The target is L-rhamnose mutarotase from Microbacteriaceae.

Target sequence: MTSRPTGETRVRRIAAVIGLPPENRDEYERLHREVWPAVLERIALSHIRNYSIYRHGDTLFSYFEYVGEDFEADMAAMASDPESQRWVSICHPLQRPFPERGEDEWWMRIDEVFHTD

Starting binder: NKEELREELRALEENYREQQRTAERKLERALRRAREGGGDKGIAYYNYFHMRASYYAAYEQRRERLLRLLEAQ

In silico complex, binder last:
């Protein structure tokens, strides 16, 4: 019997946080129960998988894995996609970025302190 | 009046073009830092994607309001 490790040497894991004011909670969660098919397609085309958003209190936690060959090109394609841009433009007013985020960040990336395949 | 609304719309368009140029300059700085070992080019585009969306959201809301006012005269 042979099996390969499930992890790939090029898998990138991105975890980030952003605030979600209580008055926007219901609308944000409603939107994410029915994410637009075009947005889901762009995510897949950019080789993103296991994209999850969790909420605890007034904080959203996102996690996704990038499994493609060219992270720069795939993120550039995401940034150029009109439907994805429109989608996040609807979501952004509902969110509140953390003040301690990096200079160019909307979602604040956070450190990975443990990983196992 | 319509003239004032049209001038406001033109100013909005110019401000949005400047925001786009600002976003592009920030992307280029982030890409340059990544080439020098101070970051990741994919993350630079990820951040750029979200920054552009913020500018677009504000712009689109204001543009739609002005167009409705112009139609209402």
């Amino acid at each position: 019997m042979t099996s390969r490790p499930t992890g790939e040497t090029r898998v990138r894991r991105i975890a980030a946080v952003i605030g979600l004011p209580p008055e926007n909670r219901d609308e944000y969660e409603r939107l994410h129960r029915e994410v637009w098919p075009a947005v889901l397609e762009r995510i897949a085309l950019s080789h993103i998988r296991n994209y999850s958003i969790y909420r605890h209190g007034d904080t959203l936690f996102s996690y996704f894995e990038y499994v493609g060959e060219d992270f720069e090109a795939d993120m550039a394609a995401m940034a150029s996609d009109p439907e994805s841009q429109r989608w996040v433009s609807i979501c952004h007013p509902l969110q509140r970025p953390f003040p301690e985020r990096g200079e160019d960040e909307w979602w604040m990336r956070i450190d990975e302190v443990f990983h196992t395949d | 009046n319509k003239e004032e609304l049209r001038e406001e719309l033109r100013a909005l368009e110019e401000n949005y073009r400047e925001q786009q140029r600002t976003a592009e300059r920030k992307l280029e700085r982030a890409l340059r830092r990544a080439r020098e070992g101070g970051g990741d080019k994919g993350i630079a585009y990820y951040n750029y994607f979200h920054m552009r969306a913020s500018y677009y959201a504000a712009y689109e809301q204001r543009r739609e309001r002005l167009l409705r006012l112009l139609e209402a005269q």

Every structure and outcome here came from computer prediction, so real binding may differ.

## Candidate 1

We begin with two swaps in the binder: lysine 26 to tyrosine and alanine 57 to glutamate. Lys26, on the first helix, grazed the target's Asp104, while Ala57, on the second, rested against its Ser89 and Pro93.

This candidate was predicted to bind worse, so the starting design remained the parent sequence, the one to beat. Tyr26 met the target's Glu103 and Asp104, and Glu57 kept alanine's partners, but the binder's Ala53 lost a backbone hydrogen bond to Ser89. Glutamate may have been too bulky here.

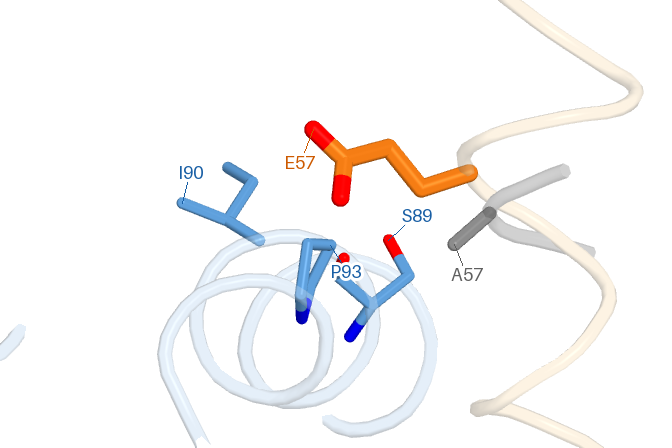
Alanine 57 to glutamate near the target's Ser89 and Pro93, with the old side chain gray, the new one orange and target residues blue. Only one of the repeated predictions is pictured each time, with dashes for its possible hydrogen bonds; the discussion ignores those that don't recur across predictions.

## Candidate 2

Next came lysine 41 to tyrosine and asparagine 47 to tyrosine. Lys41 had touched the target's Glu72, and Asn47 its loop residues Asp104 and Glu105.

Predicted binding was far worse. Tyr41 stayed on Glu72, and Tyr47 hydrogen-bonded to Glu105 and reached Arg109, but the binder's Arg33, His50 and Arg52 each lost a polar interaction. The added rings perhaps nudged the binder out of position.

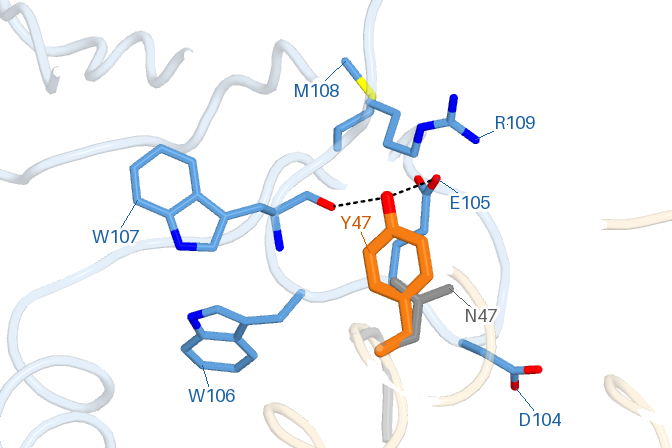
Asparagine 47 to tyrosine beside the target's Asp104, Glu105 and Arg109.

## Candidate 3

Here we had lysine 41 to histidine and tyrosine 45 to tryptophan. Both old residues contacted the target's Glu72, and Tyr45 also covered Met75 and Ala76.

The pair was predicted to bind about as well as the parent sequence, which stayed. Those contacts survived, and Trp45 added a hydrogen bond to Glu72. This helical surface apparently had room for a larger ring.

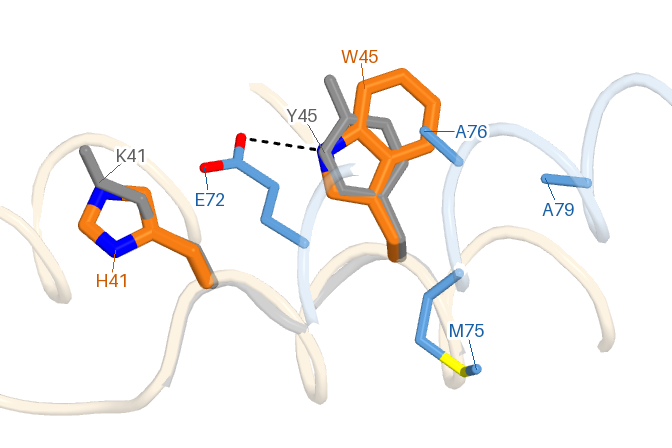
Tyrosine 45 to tryptophan and lysine 41 to histidine by the target's Glu72, Met75 and Ala76.

## Candidate 4

This candidate combined aspartate 40 to phenylalanine, tyrosine 45 to leucine and tyrosine 46 to alanine. From the binder's loop, Asp40 formed a salt bridge with the target's Arg12 and touched Phe71. Tyr45 lay along Glu72, Met75 and Ala76, and Tyr46 against Phe64.

It was predicted to bind far worse and could not be placed reliably on the target. Losing a charge pair and both tyrosine rings probably removed too much support.

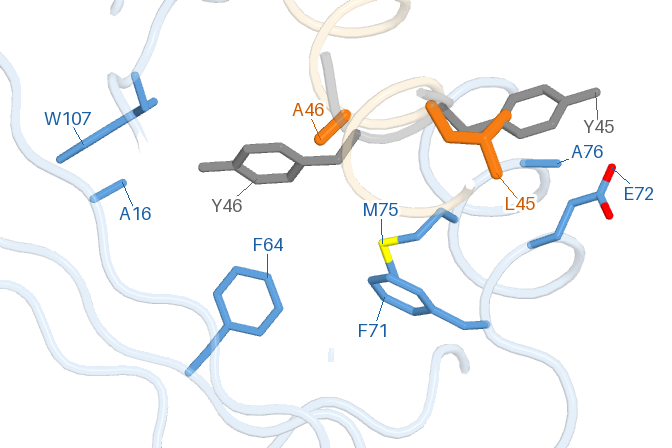
Tyrosine 45 to leucine and tyrosine 46 to alanine, overlaid on the parent's pose near the target's Phe64 and Met75.

## Candidate 5

The swaps were lysine 26 to glutamine, serine 54 to alanine and alanine 57 to glycine. Lys26 had brushed the target's Asp104, Ser54 had met Trp106, and Ala57 had faced Ser89 and Pro93.

Binding was predicted to be better, and all three entered the parent sequence. Gln26 settled against Asp104, Ala54 touched both His92 and Trp106, and Gly57 made little contact. The binder's Met51 also reached Glu105 and Trp106. Trimming side chains may have let the second helix sit closer.

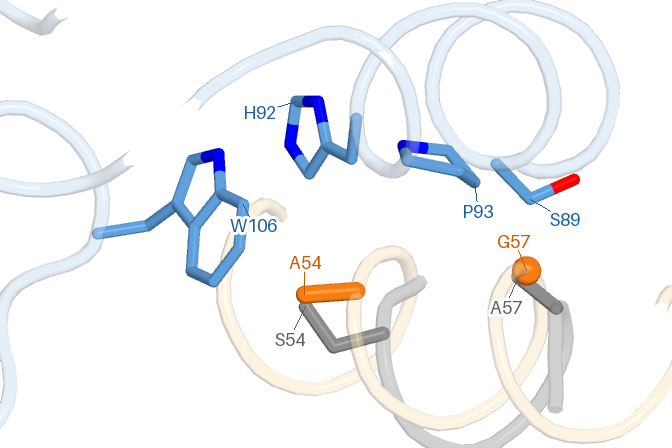
Serine 54 to alanine and alanine 57 to glycine opposite the target's Ser89, His92, Pro93 and Trp106.

## Candidate 6

Now consider asparagine 47 to phenylalanine and arginine 52 to histidine. Asn47 adjoined the target's Asp104 and Glu105, and Arg52 hydrogen-bonded to its Gln85.

The prediction was for far worse binding, with no dependable docked structure. As in candidate 2, a ring at 47 may have suited the acidic loop poorly, though losing arginine's reach could also have mattered.

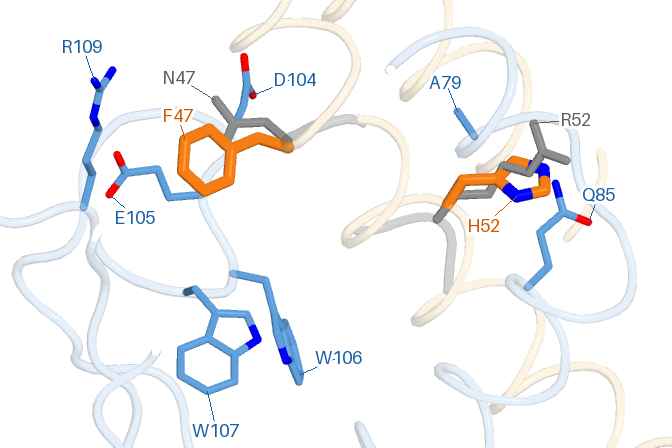
Asparagine 47 to phenylalanine and arginine 52 to histidine near the target's Gln85, Asp104 and Glu105.

## Candidate 7

Lysine 41 to tyrosine returned, with isoleucine 43 to tryptophan and phenylalanine 49 to asparagine. Lys41 touched the target's Glu72, and Ile43 its Phe71 and Arg109. Phe49 nestled among Met78, Ala79, Ser84, Gln85 and Val88.

Together they were predicted to bind far worse. Tyr41 kept Glu72 and Trp43 found new partners, including Ile14 and Trp107, but Asn49 retained only Ala79, and the binder's His50 left the target's His92. New salt bridges elsewhere apparently could not offset the vacated pocket.

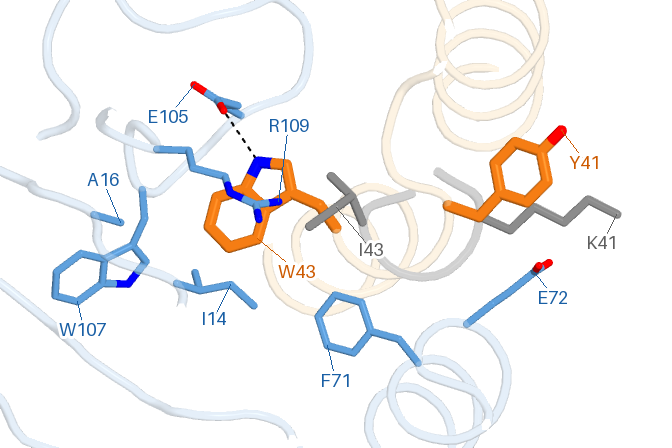
Isoleucine 43 to tryptophan and lysine 41 to tyrosine near the target's Ile14, Glu72, Trp107 and Arg109.

## Candidate 8

We then saw tyrosine 46 to methionine and glycine 57 to glutamine. Tyr46 leaned on the target's Phe64 and Arg109, while Gly57 skimmed Ser89 and Pro93.

Far worse binding was predicted. Met46 touched Ile14, Phe64, Phe71 and Met75, and Gln57 pressed on Ser89 and Pro93. However, the binder's Met51 lost Glu105 and Trp106, and Ala54 lost His92. Glutamine may have propped the helices apart.

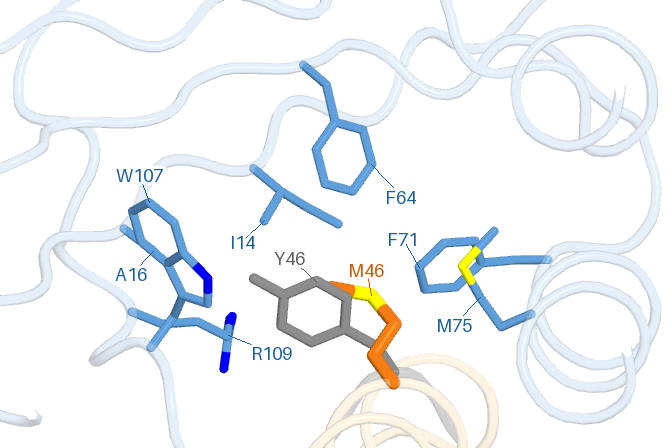
Tyrosine 46 to methionine among the target's Ile14, Phe64, Phe71 and Met75.

## Candidate 9

This one paired phenylalanine 49 to alanine with alanine 53 to tyrosine. Phe49 occupied the target's pocket between Met78 and Val88, and Ala53 touched Val88 and Ser89.

The candidate was predicted to bind far worse. Ala49 reached only Ala79. Tyr53 hydrogen-bonded to that residue's backbone and lay against Gln85 and Val88, but a ring one helical turn away seemed no substitute for Phe49.

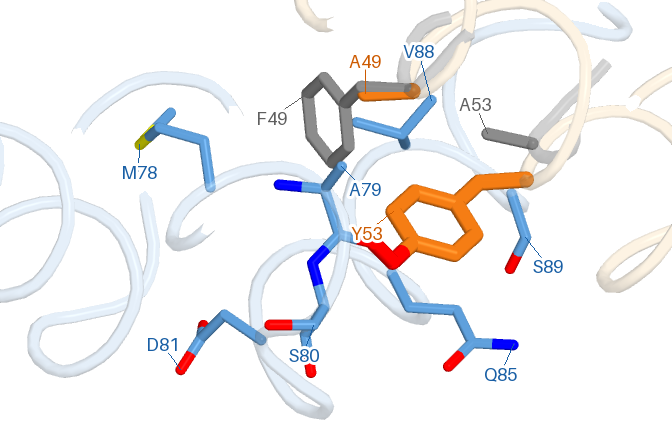
Alanine 53 to tyrosine and phenylalanine 49 to alanine near the target's Ala79, Gln85 and Val88.

## Candidate 10

Three swaps followed: isoleucine 43 to aspartate, histidine 50 to glutamine and glutamine 61 to arginine. Ile43 contacted the target's Phe71 and Arg109. His50 hydrogen-bonded to His92 and touched Trp106 and Trp107, while Gln61 met Pro93.

Predicted binding came out far worse. Asp43 traded Phe71 for a salt bridge with Arg109, Gln50 kept its bonds to His92 but lost Trp107, and Arg61 stayed on Pro93. The binder's Met51 and Tyr56 lost contacts too, though these modest changes hardly explained so large a drop.

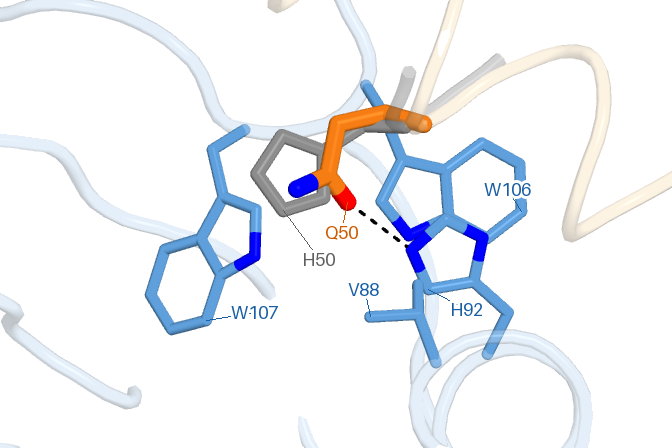
Histidine 50 to glutamine beside the target's His92, Trp106 and Trp107.

## Candidate 11

Glutamine 61 to arginine appeared again, now with alanine 53 to asparagine. Gln61 had rested on the target's Pro93, and Ala53 on Val88 and Ser89.

This pair was predicted to bind better and was carried forward. Arg61 kept Pro93, while Asn53 extended to Gln85, perhaps fitting that partly polar surface more fully. Yet the binder's Arg33, His50 and Arg52 each gave up a polar interaction, so the contacts did not clearly account for the gain.

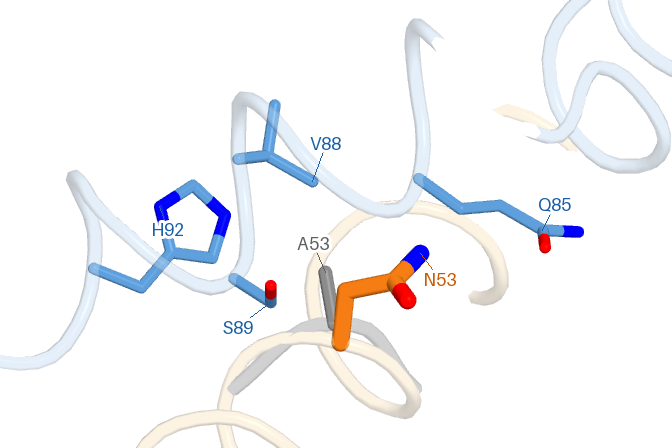
Alanine 53 to asparagine facing the target's Gln85, Val88 and Ser89.

## Candidate 12

Take isoleucine 43 to valine and arginine 52 to tyrosine. Ile43 spanned the target's Phe71 and Arg109, whereas Arg52 now only brushed Ala79 and Gln85.

The result was predicted to bind far worse. Tyr52 scarcely reached Gln85, and both Val43 and the binder's Asp40 lost Phe71. That loosening may have contributed, as may the removal of arginine.

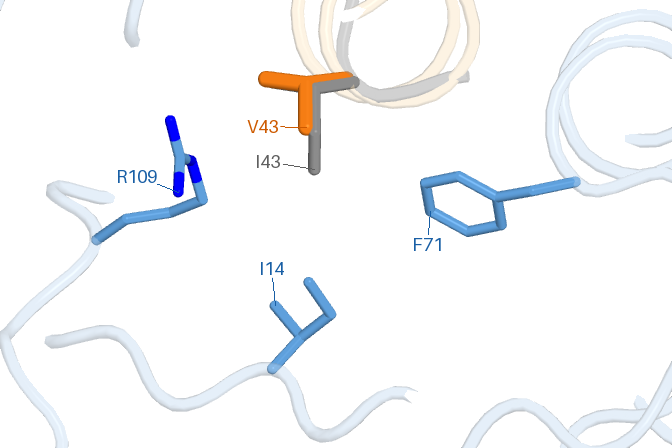
Isoleucine 43 to valine near the target's Phe71 and Arg109.

## Candidate 13

Here the swaps were glutamine 26 to leucine and alanine 58 to isoleucine. Gln26 hydrogen-bonded to the backbone of the target's Glu103 and touched Asp104. Ala58 barely reached Pro93.

Better binding was predicted, and this became the parent sequence. Leu26 lay against Glu103 and Asp104, Ile58 packed onto Pro93, and the binder's Arg29 gained a salt bridge with Glu103. Added nonpolar contact and the new charge pair plausibly outweighed some lost packing on Trp106 and Ser89.

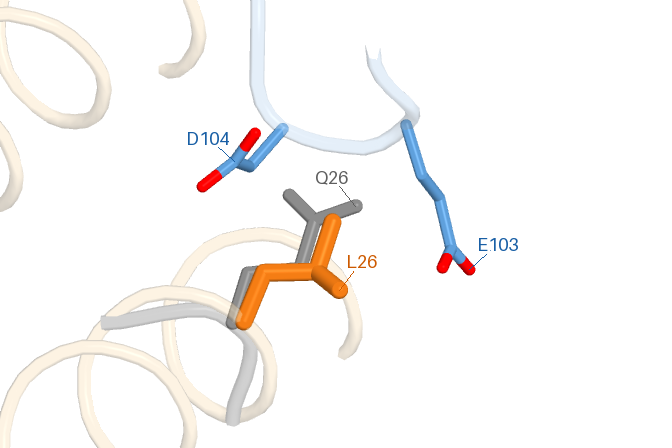
Glutamine 26 to leucine beside the target's Glu103 and Asp104.

## Candidate 14

Next were arginine 29 to lysine and histidine 50 to glutamine. Arg29 paired with the target's Glu103, while His50 hydrogen-bonded to His92 and touched Trp107.

Predicted binding was essentially unchanged, and the parent sequence stood. Lys29 preserved the salt bridge, and Gln50 the hydrogen bond, though it lost Trp107. Each replacement seemed to supply the chemistry that mattered.

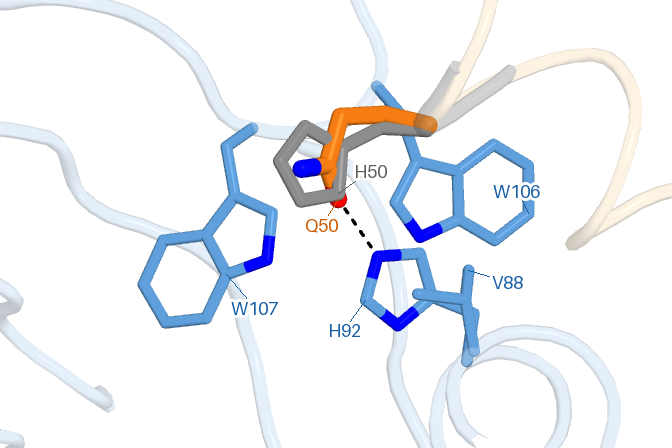
Histidine 50 to glutamine near the target's His92 and Trp107.

## Candidate 15

Histidine 50 to glutamine was joined by phenylalanine 49 to leucine and glycine 57 to alanine. His50 bonded to the target's His92, Phe49 filled the pocket beside Met78, and Gly57 grazed Ser89 and Pro93.

This combination was predicted to bind far worse. Leu49 touched only Met75 and Ala79, Gln50 left His92 for Trp106 and Trp107, and Ala57 met Val88 and Ser89. Since Gln50 had just been tolerated, suspicion fell on the underfilled pocket or the restored methyl group at 57.

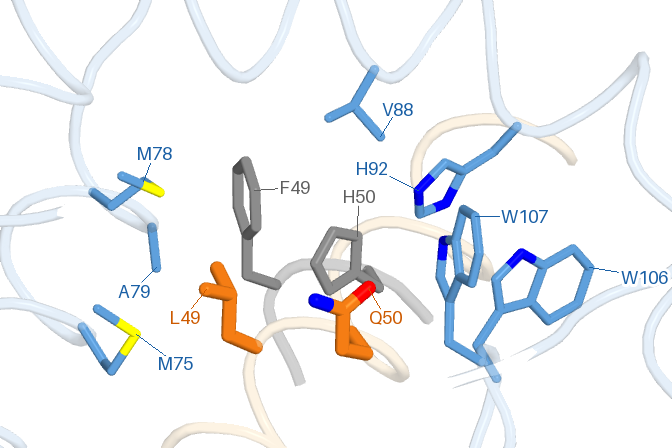
Phenylalanine 49 to leucine and histidine 50 to glutamine near the target's Met75, Ala79, His92 and Trp107.

## Candidate 16

We turn to phenylalanine 49 to tyrosine, alanine 54 to glycine and glutamate 60 to threonine. Phe49 sat in its pocket, Ala54 touched the target's His92 and Trp106, and Glu60 formed a salt bridge with Arg86.

These were predicted to bind worse. Tyr49 kept most of the pocket and hydrogen-bonded to the Ser84 backbone, but Gly54 made only glancing contact and Thr60 nothing lasting. The lost packing and charge pair could explain the decline.

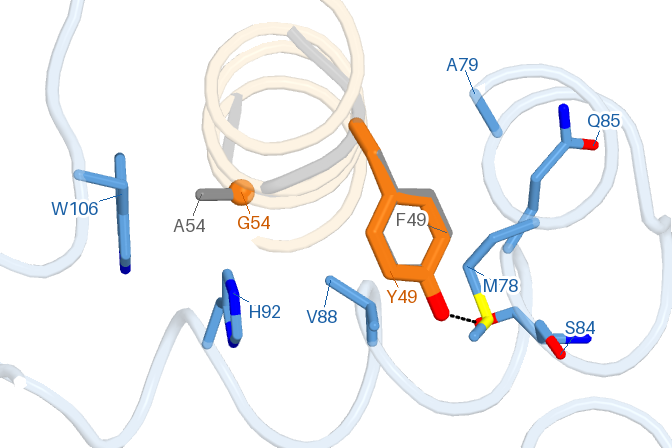
Phenylalanine 49 to tyrosine and alanine 54 to glycine near the target's Ser84, His92 and Trp106.

## Candidate 17

This candidate carried lysine 41 to tyrosine, phenylalanine 49 to tyrosine and histidine 50 to tyrosine. The old residues had engaged the target's Glu72, the Met78 pocket, and His92 with Trp107, respectively.

Binding was predicted to be far worse. Tyr41 and Tyr49 kept those partners, with Tyr49 again bonding to Ser84. Tyr50 hydrogen-bonded to the target's Tyr51 instead of His92. Giving up the His92 bond may have hurt, but no swap could be singled out.

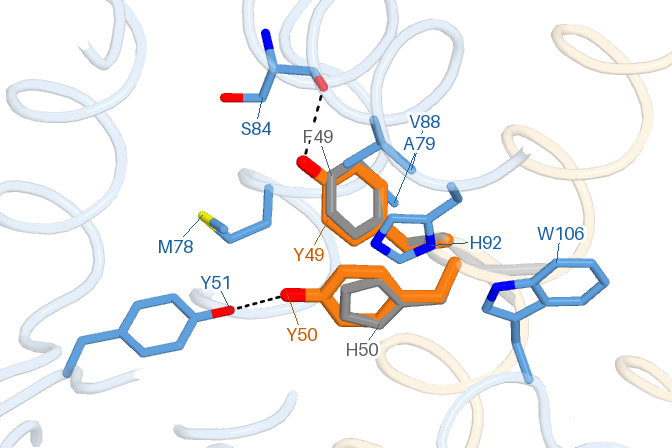
Phenylalanine 49 to tyrosine and histidine 50 to tyrosine near the target's Tyr51, Ser84 and His92.

## Candidate 18

Then came arginine 29 to aspartate and phenylalanine 49 to isoleucine. Arg29 had paired with the target's Glu103, and Phe49 had stretched from Met78 to Val88.

The prediction was for worse binding. Asp29 made no stable contact, and Ile49 held only Met78 and Ala79. An acid facing an acidic loop and a partly empty pocket were both plausible causes.

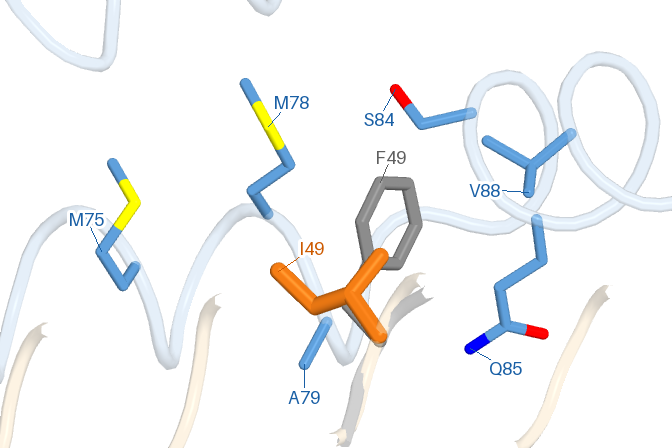
Phenylalanine 49 to isoleucine by the target's Met78, Ala79 and Val88.

## Candidate 19

Arginine 29 to lysine was combined with isoleucine 43 to aspartate. Arg29 bridged to the target's Glu103, and Ile43 lay against Phe71 and Arg109.

They were predicted to bind about equally to the parent sequence, which was retained. Lys29 kept its salt bridge, and Asp43 formed one with Arg109, apparently compensating for the lost Phe71 contact.

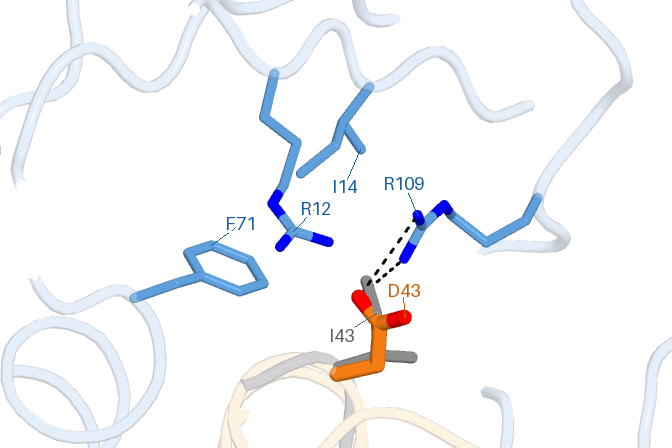
Isoleucine 43 to aspartate near the target's Phe71 and Arg109.

## What the predictions favored

The best design was candidate 13, predicted to bind far better than the start. It carried Leu26, Asn53, Ala54, Gly57, Ile58 and Arg61.

Final binder: NKEELREELRALEENYREQQRTAERLLERALRRAREGGGDKGIAYYNYFHMRNAYYGIYERRRERLLRLLEAQ

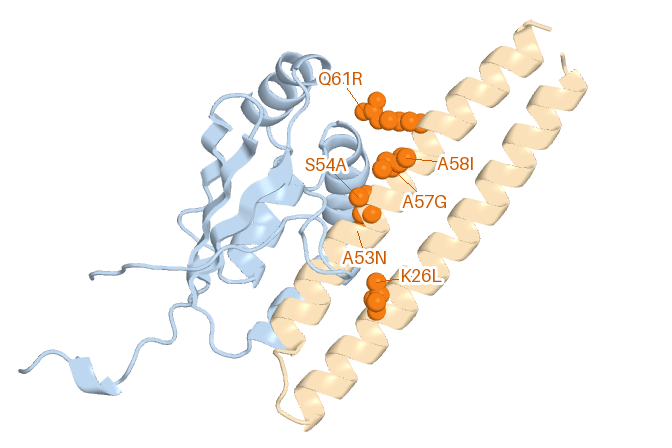
The whole final complex, with the target pale blue, the binder pale orange and side chains that differ from the start as orange spheres.

Because swaps always came in groups, these preferences remain inferences. The binder's second helix carried most of the interface. The predictions favored phenylalanine at 49, in the target's pocket between Met78 and Val88, since every candidate replacing it fared worse. They also favored aromatic rings at 45 and 46, and histidine or sometimes glutamine at 50 to hydrogen-bond with the target's His92. Position 43 accepted isoleucine or, in one setting, aspartate opposite Arg109.

Along the target's Gln85 to Pro93, the preferred binder residues were asparagine at 53, small alanine and glycine at 54 and 57, and isoleucine and arginine at 58 and 61. At the edges, the best design had leucine at 26 and complementary charges: a positive residue at 29 for the target's Glu103, Asp40 for its Arg12, and Glu60 for its Arg86.

The predictions argued against smaller side chains at 49, anything beyond glycine at 57, rings at 47 or 52, tyrosine at 41 and an acid at 29. New contacts alone were a poor guide, as they often came with losses elsewhere.